# Recognition of an excisionase family protein by a helical minibinder

How can a small helical protein complement a surface that is partly nonpolar and partly charged? The target, an excisionase family DNA binding protein from Streptomycetaceae, presents a helix bearing leucine, tyrosine and alanine beside strands and loops rich in arginine.

Target sequence: MATKEQATNNEFMSPKELAELLGLPLSSVYGFNAEGTAPRRVRLGRHIRYRRADVEAWLDRHVVDGGAK

Starting minibinder, 80 residues: SRERDRDLASMLHEDLGDANFDRLERQVADMILGGASKEAVKDFVKRSLLRLSKHLRTASPKTMDGLGDAVFMYVKRKLQ

Predicted complex (target, then binder):
Amino acid sequence: MATKEQATNNEFMSPKELAELLGLPLSSVYGFNAEGTAPRRVRLGRHIRYRRADVEAWLDRHVVDGGAK
Amino acid sequence: SRERDRDLASMLHEDLGDANFDRLERQVADMILGGASKEAVKDFVKRSLLRLSKHLRTASPKTMDGLGDAVFMYVKRKLQ
Repeated sequence: MATKEQATNNEFMSPKELAELLGLPLSSVYGFNAEGTAPRRVRLGRHIRYRRADVEAWLDRHVVDGGAK
Repeated sequence: SRERDRDLASMLHEDLGDANFDRLERQVADMILGGASKEAVKDFVKRSLLRLSKHLRTASPKTMDGLGDAVFMYVKRKLQ
């Protein structure tokens, strides 16, 4: 919806926040990164952050076809 | 890859905090400079991470092996 004006918390998320969004333990996000299957990330100094748009695109690629007609 | 190793080190730095991560980094550097094998260093890293991070206690063996490799390579590259 119209959340672009409040982009600070919704626009970027930390690895821990990504885990929370996905309902997974942080160790799973470590796993994604170790295996090269994590969403695209942005390096801000020594910190890693994920853009919401990149996470959403990444999630779209992980959709299992359960609605075949 | 070099980027993957840096990213994992960044995640660990934030997870463990400055004091714990800096100490781990120094310990790994000392081991490498002292001639420890890669496998010995990785084993030390994995044991240290299980002690220092409450989040990694549920990590798979594959994830832990990857983290050990990443920290080893990250520190080794900084020593060059």

All structures here are predicted, and each verdict on binding comes from a computed assessment of the interface rather than from measurement.

Initially, binder helix 1 spans the site from target Tyr30 to Arg41, Arg43 and Arg49, while binder helices 4 and 5 gather around the tyrosine's helix. Each design is compared with the working design, the best so far, and substitutions carry forward only where stated.

## D7L

With leucine replacing Asp7 in helix 1, the design is expected to be a much weaker binder. The aspartate forms salt bridges with target Arg41 and Arg43 and rests against Ile48. Leucine cannot pair with these charges, a likely cause of the loss, although the new complex is too uncertain for its contacts to be read.

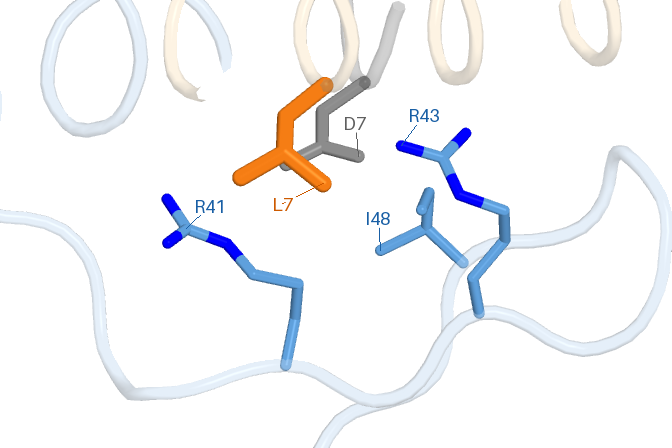
D7L beside target Arg41, Arg43 and Ile48, with the old side chain gray, the new one orange and target residues blue. Dashes in these pictures mark polar contacts in a single prediction; the text follows the consensus of the predictions, so the two can differ.

## D7E

Glutamate at the same position is expected to give a weaker binder. It preserves the salt bridge to target Arg41 and the contact with Ile48, but the bridge to Arg43 disappears, as does binder Ser10's hydrogen bond to that arginine. Charge alone seems insufficient: an extra methylene probably misplaces the carboxylate.

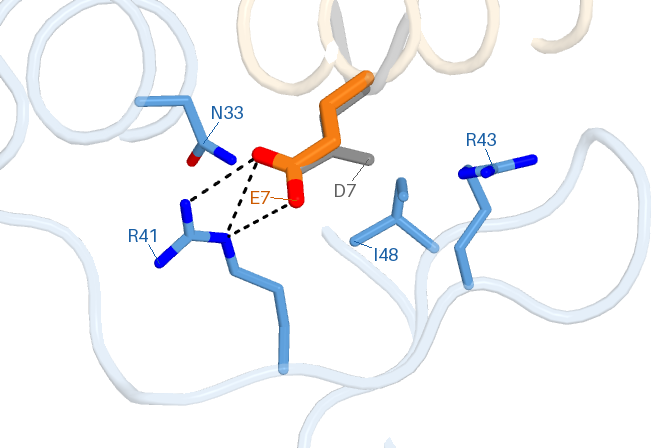
D7E with target Asn33, Arg41, Arg43 and Ile48.

## L12Q

Exchanging Leu12 of helix 1 for glutamine is expected to weaken binding greatly. Either side chain lies against target Tyr30, so the contacts alone do not explain the difference. A polar amide may be costly to bury against the aromatic ring.

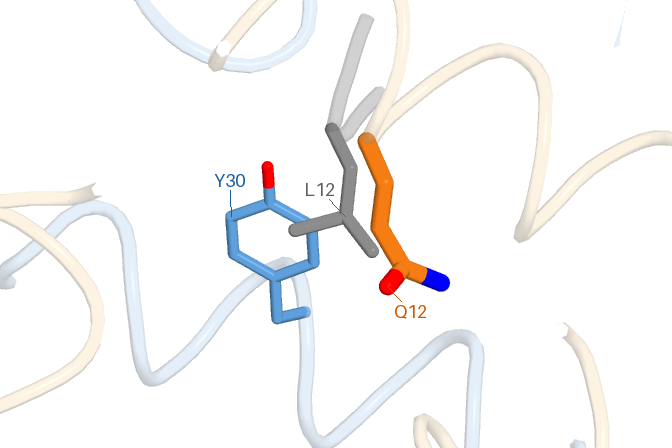
L12Q next to target Tyr30.

## E3D

Shortening Glu3 to aspartate leaves predicted binding about the same. Near the start of helix 1, either acid only grazes target Arg41 and Arg43, so little appears to depend on its length.

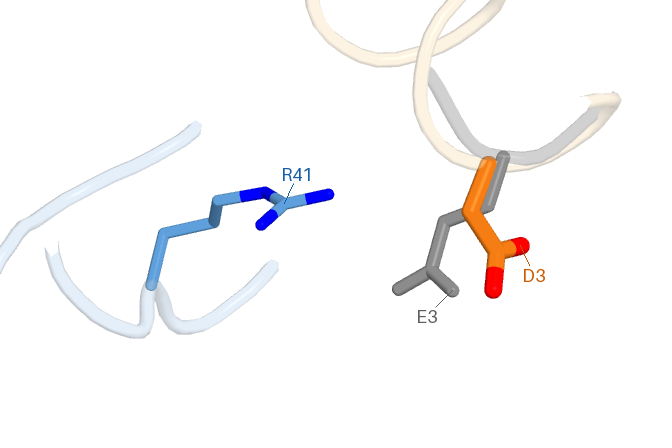
E3D near target Arg41.

## G66A

The design with alanine for Gly66, in helix 5, is expected to be a stronger binder. Glycine has no consistent target contact, whereas alanine brushes target Ala34; meanwhile, binder Lys62 loses its packing against target Glu35. So light a touch hardly explains the gain, and alanine may instead help by stabilizing the helix. G66A enters the working design.

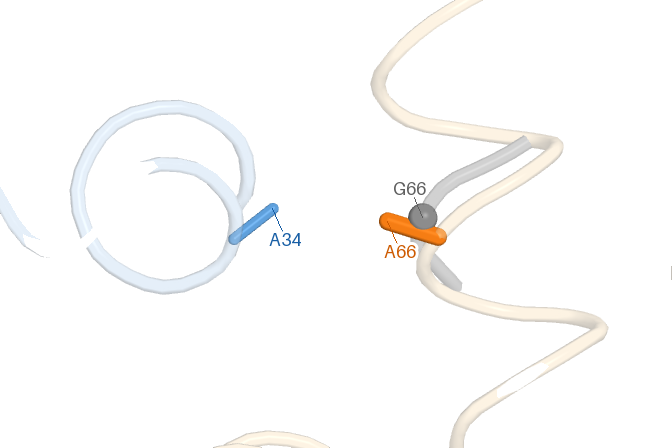
G66A near target Ala34.

## R4E and D7N

Combining R4E and D7N in helix 1 is expected to produce a far weaker binder. Binder Arg4 rests on target Ala34, while its replacement merely skims Gly36. Binder Asn7 keeps the aspartate's packing and hydrogen-bonds to target Arg43, but forms no salt bridges; a bridge from binder Glu3 to target Arg41 also goes. Lost charge pairing is a plausible cause, though R4E may contribute.

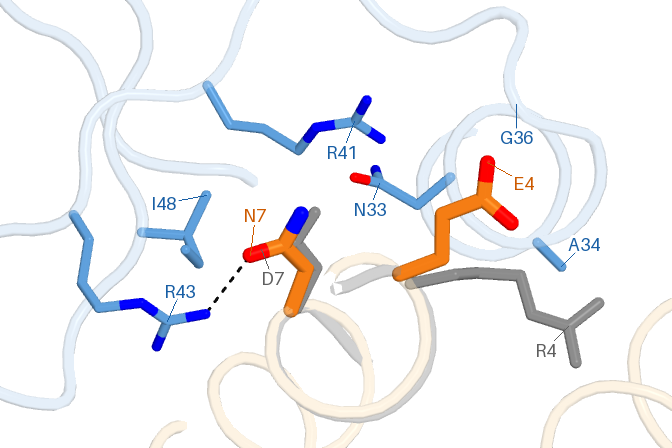
R4E and D7N with target Ala34, Gly36, Arg41, Arg43 and Ile48.

## S10Y and D15Q

A stronger binder is expected when helix 1 receives S10Y and D15Q. Binder Ser10 hydrogen-bonds to target Arg43 and the backbone of Arg46; tyrosine instead lies against those residues and Ile48. Binder Gln15 retains the aspartate's hydrogen bond and packing with target Tyr30 and also reaches Leu26. Broader packing may explain the gain, since aromatic rings sit well against arginine, but neither substitution is tested alone. Both join the working design.

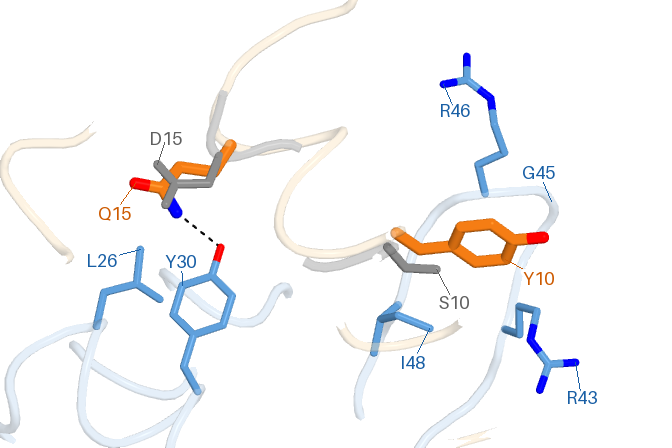
S10Y and D15Q with target Leu26, Tyr30, Arg43, Arg46 and Ile48.

## D7H and L8I

With D7H and L8I, the design is expected to be a much weaker binder. Binder Ile8 meets target Asn33 and Ala34, as leucine does. Binder His7 hydrogen-bonds to target Arg41 but lacks the aspartate's salt bridges. The pattern again suggests a need for a short carboxylate, although β-branched isoleucine could also strain helix 1.

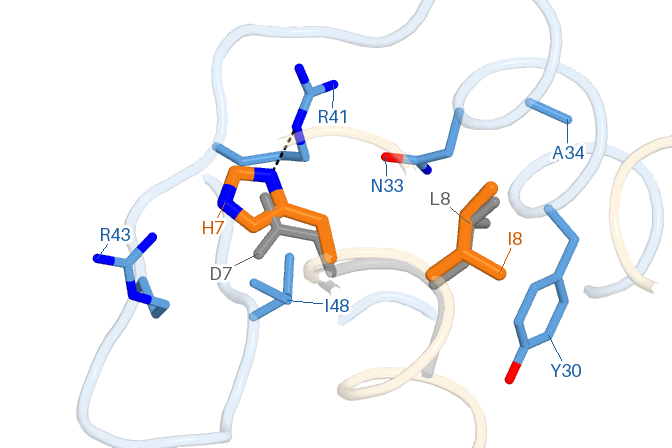
D7H and L8I with target Asn33, Ala34, Arg41, Arg43 and Ile48.

## E3D and L67I

Pairing E3D with L67I in helix 5 is expected to give a comparable binder. Binder position 3 stays at the fringe of target Arg41 and Arg43, and isoleucine takes over leucine's contact with target Tyr30. A nonpolar group of equal size apparently serves here. Neither substitution is kept.

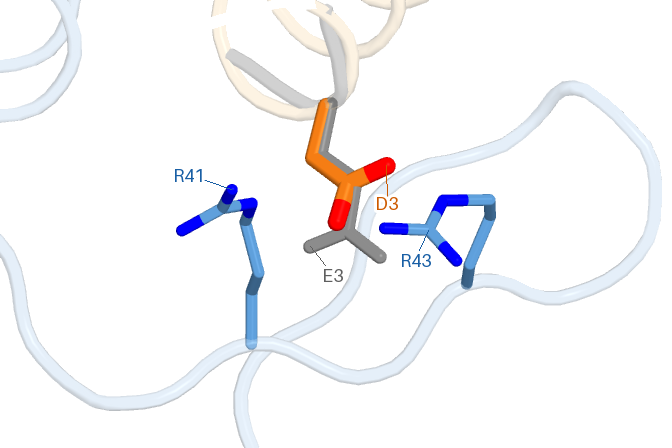
E3D beside target Arg41 and Arg43.

## R6E

Reversing the charge of Arg6 in helix 1 is expected to make a stronger binder. The original side chain lies against target Arg43, bringing like charges together, whereas glutamate forms a salt bridge with it. Turning repulsion into attraction probably outweighs the contacts that binder His13 and Asp18 lose with target Arg46. R6E is carried forward.

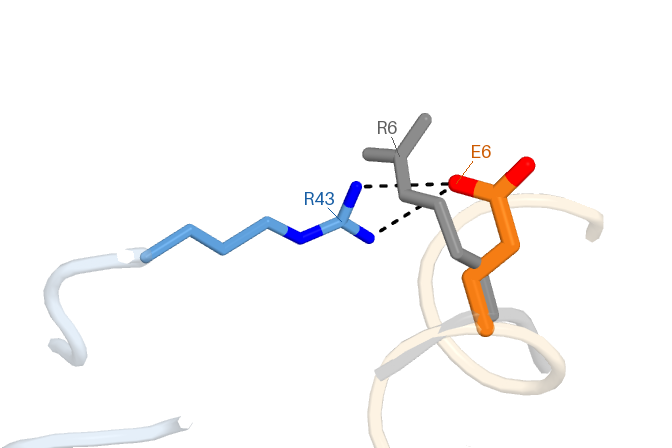
R6E beside target Arg43.

## E14A and L56K

A far weaker binder is expected from E14A in helix 1 with L56K in helix 4. Binder Glu14 forms a salt bridge with target Arg49 and a hydrogen bond with His47, while binder Leu56 touches target Tyr30. No reliable arrangement emerges for the new complex. Removing the carboxylate or placing a charge beside the ring could each be responsible.

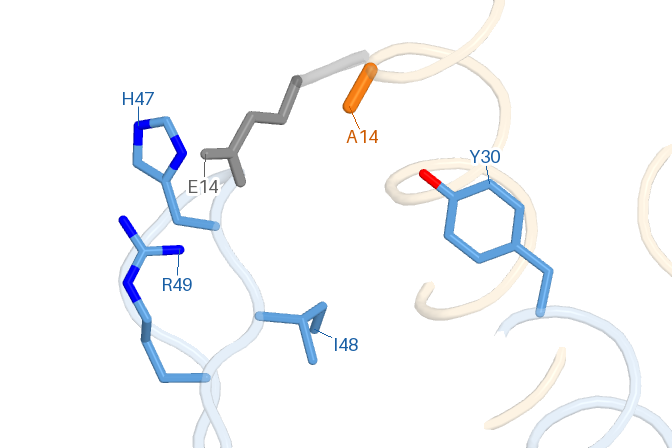
E14A with target Tyr30, His47, Ile48 and Arg49.

## E3D and Q15W

The design carrying E3D and Q15W is expected to bind much more weakly. Binder Asp3 gains a salt bridge to target Arg43. Binder Trp15 contacts target Lys16 and Leu26 but forfeits glutamine's hydrogen bond to Tyr30, and binder His55 loses its packing against that leucine. Because E3D alone makes little difference in an earlier design, the bulky indole is the likelier cause.

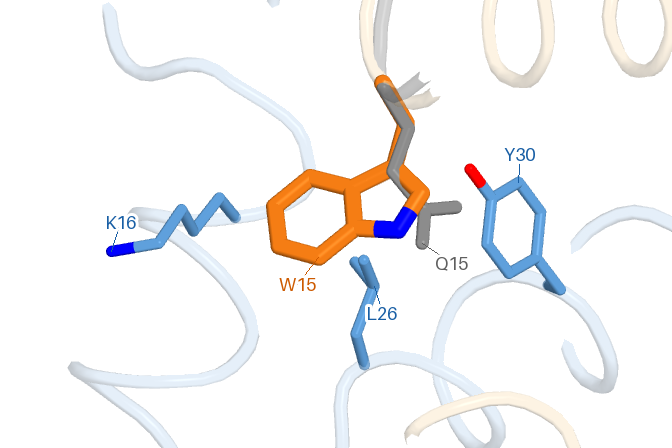
Q15W among target Lys16, Leu26 and Tyr30.

## E6Y and L67V

Together, E6Y and L67V are expected to yield a weaker binder. Binder Tyr6 leans on target Arg43 without glutamate's salt bridge, and binder Val67, shorter than leucine, scarcely reaches target Tyr30. Either loss could matter, and new contacts elsewhere, including a bridge from binder Glu3 to target Arg43, apparently do not compensate.

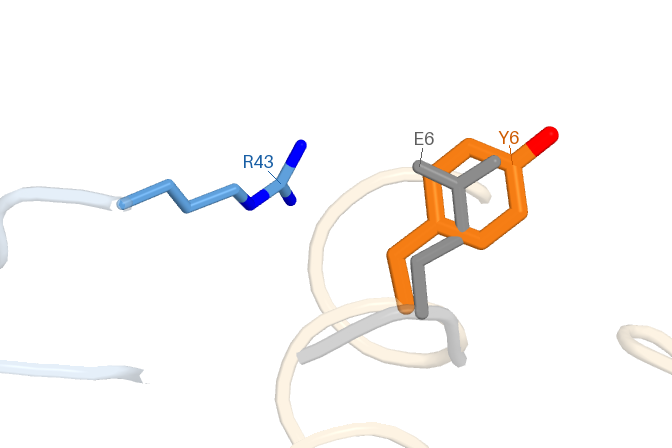
E6Y next to target Arg43.

## E14I and K62R

Predicted binding falls sharply with E14I and K62R. Isoleucine cannot reproduce the polar bonds from binder Glu14 to target His47 and Arg49, while binder Lys62, in helix 5, has only a glancing contact with target Glu35 to lose. The complex again cannot be modelled confidently. Removal of Glu14 is shared with the E14A design, which implicates it without isolating it.

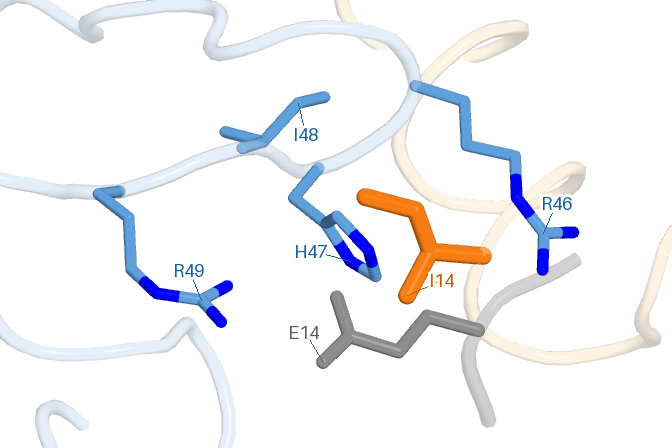
E14I with target Arg46, His47, Ile48 and Arg49.

## E3Y and E6T

Introducing E3Y and E6T is expected to give a much weaker binder. Binder position 3 keeps its backbone hydrogen bond to target Arg43, but binder Thr6 hardly meets that arginine, and glutamate's salt bridge is gone. Stripping negative charge from beside a basic surface probably costs more than the restored contacts with target Arg46 return, though each substitution's share is unknown.

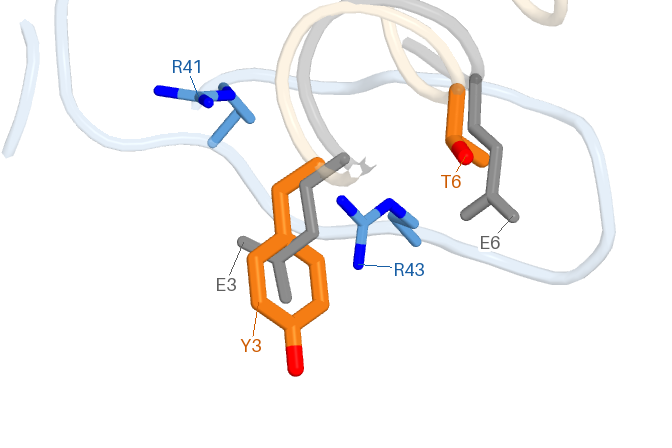
E3Y and E6T near target Arg41 and Arg43.

## T58G

With glycine for Thr58 in helix 4, expected binding is essentially unchanged. Threonine's hydrogen bond to target Ser27 vanishes with nothing lasting in its place, perhaps because water satisfies the serine about as well. The working design keeps threonine.

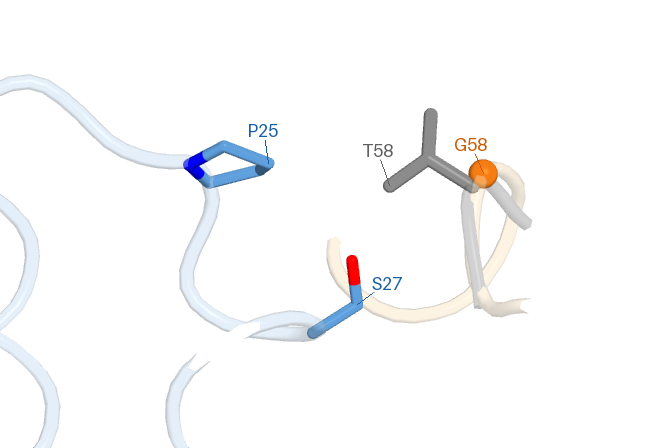
T58G near target Pro25 and Ser27.

## R6E, S10Y, D15Q and G66A combined

The best design overall carries these substitutions and is expected to be a much stronger binder than the starting protein. Its interface is predicted with confidence.

Final sequence: SRERDEDLAYMLHEQLGDANFDRLERQVADMILGGASKEAVKDFVKRSLLRLSKHLRTASPKTMDALGDAVFMYVKRKLQ

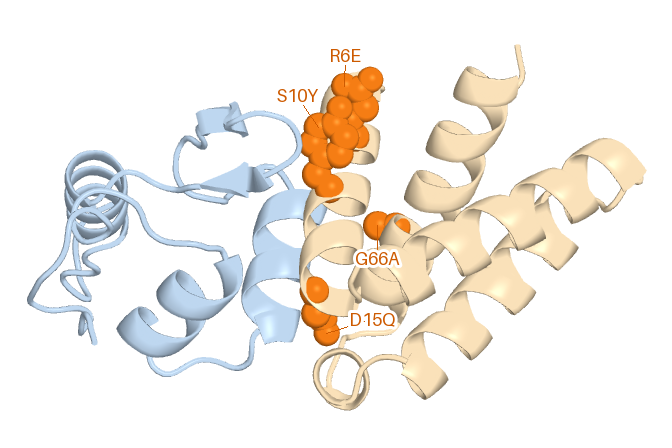
The final complex, with the target pale blue, the binder pale orange and the side chains from R6E, S10Y, D15Q and G66A as orange spheres.

## What this target wants from a binder

Opposite the target's arginines, the predictions favor carboxylates along binder helix 1: glutamate at position 6 for target Arg43, specifically aspartate at 7 for Arg41 and Arg43, and probably glutamate at 14 for His47 and Arg49. Binder Tyr10 and Gln15 are favored as a pair, extending the packing while preserving a hydrogen bond to target Tyr30.

Around that tyrosine, the favored design places nonpolar binder residues Met11, Leu12, Leu56 and Leu67, with the most direct evidence for Leu12. Alanine is preferred to glycine at binder position 66, while position 3 accepts either acid and position 58 tolerates glycine.

The predictions argue against replacing binder Asp7, putting a positive charge at 6 or introducing a polar amide at 12. Less directly, paired substitutions warn against losing the acids at 6 and 14, or using tryptophan at 15, lysine at 56 or a shorter side chain at 67.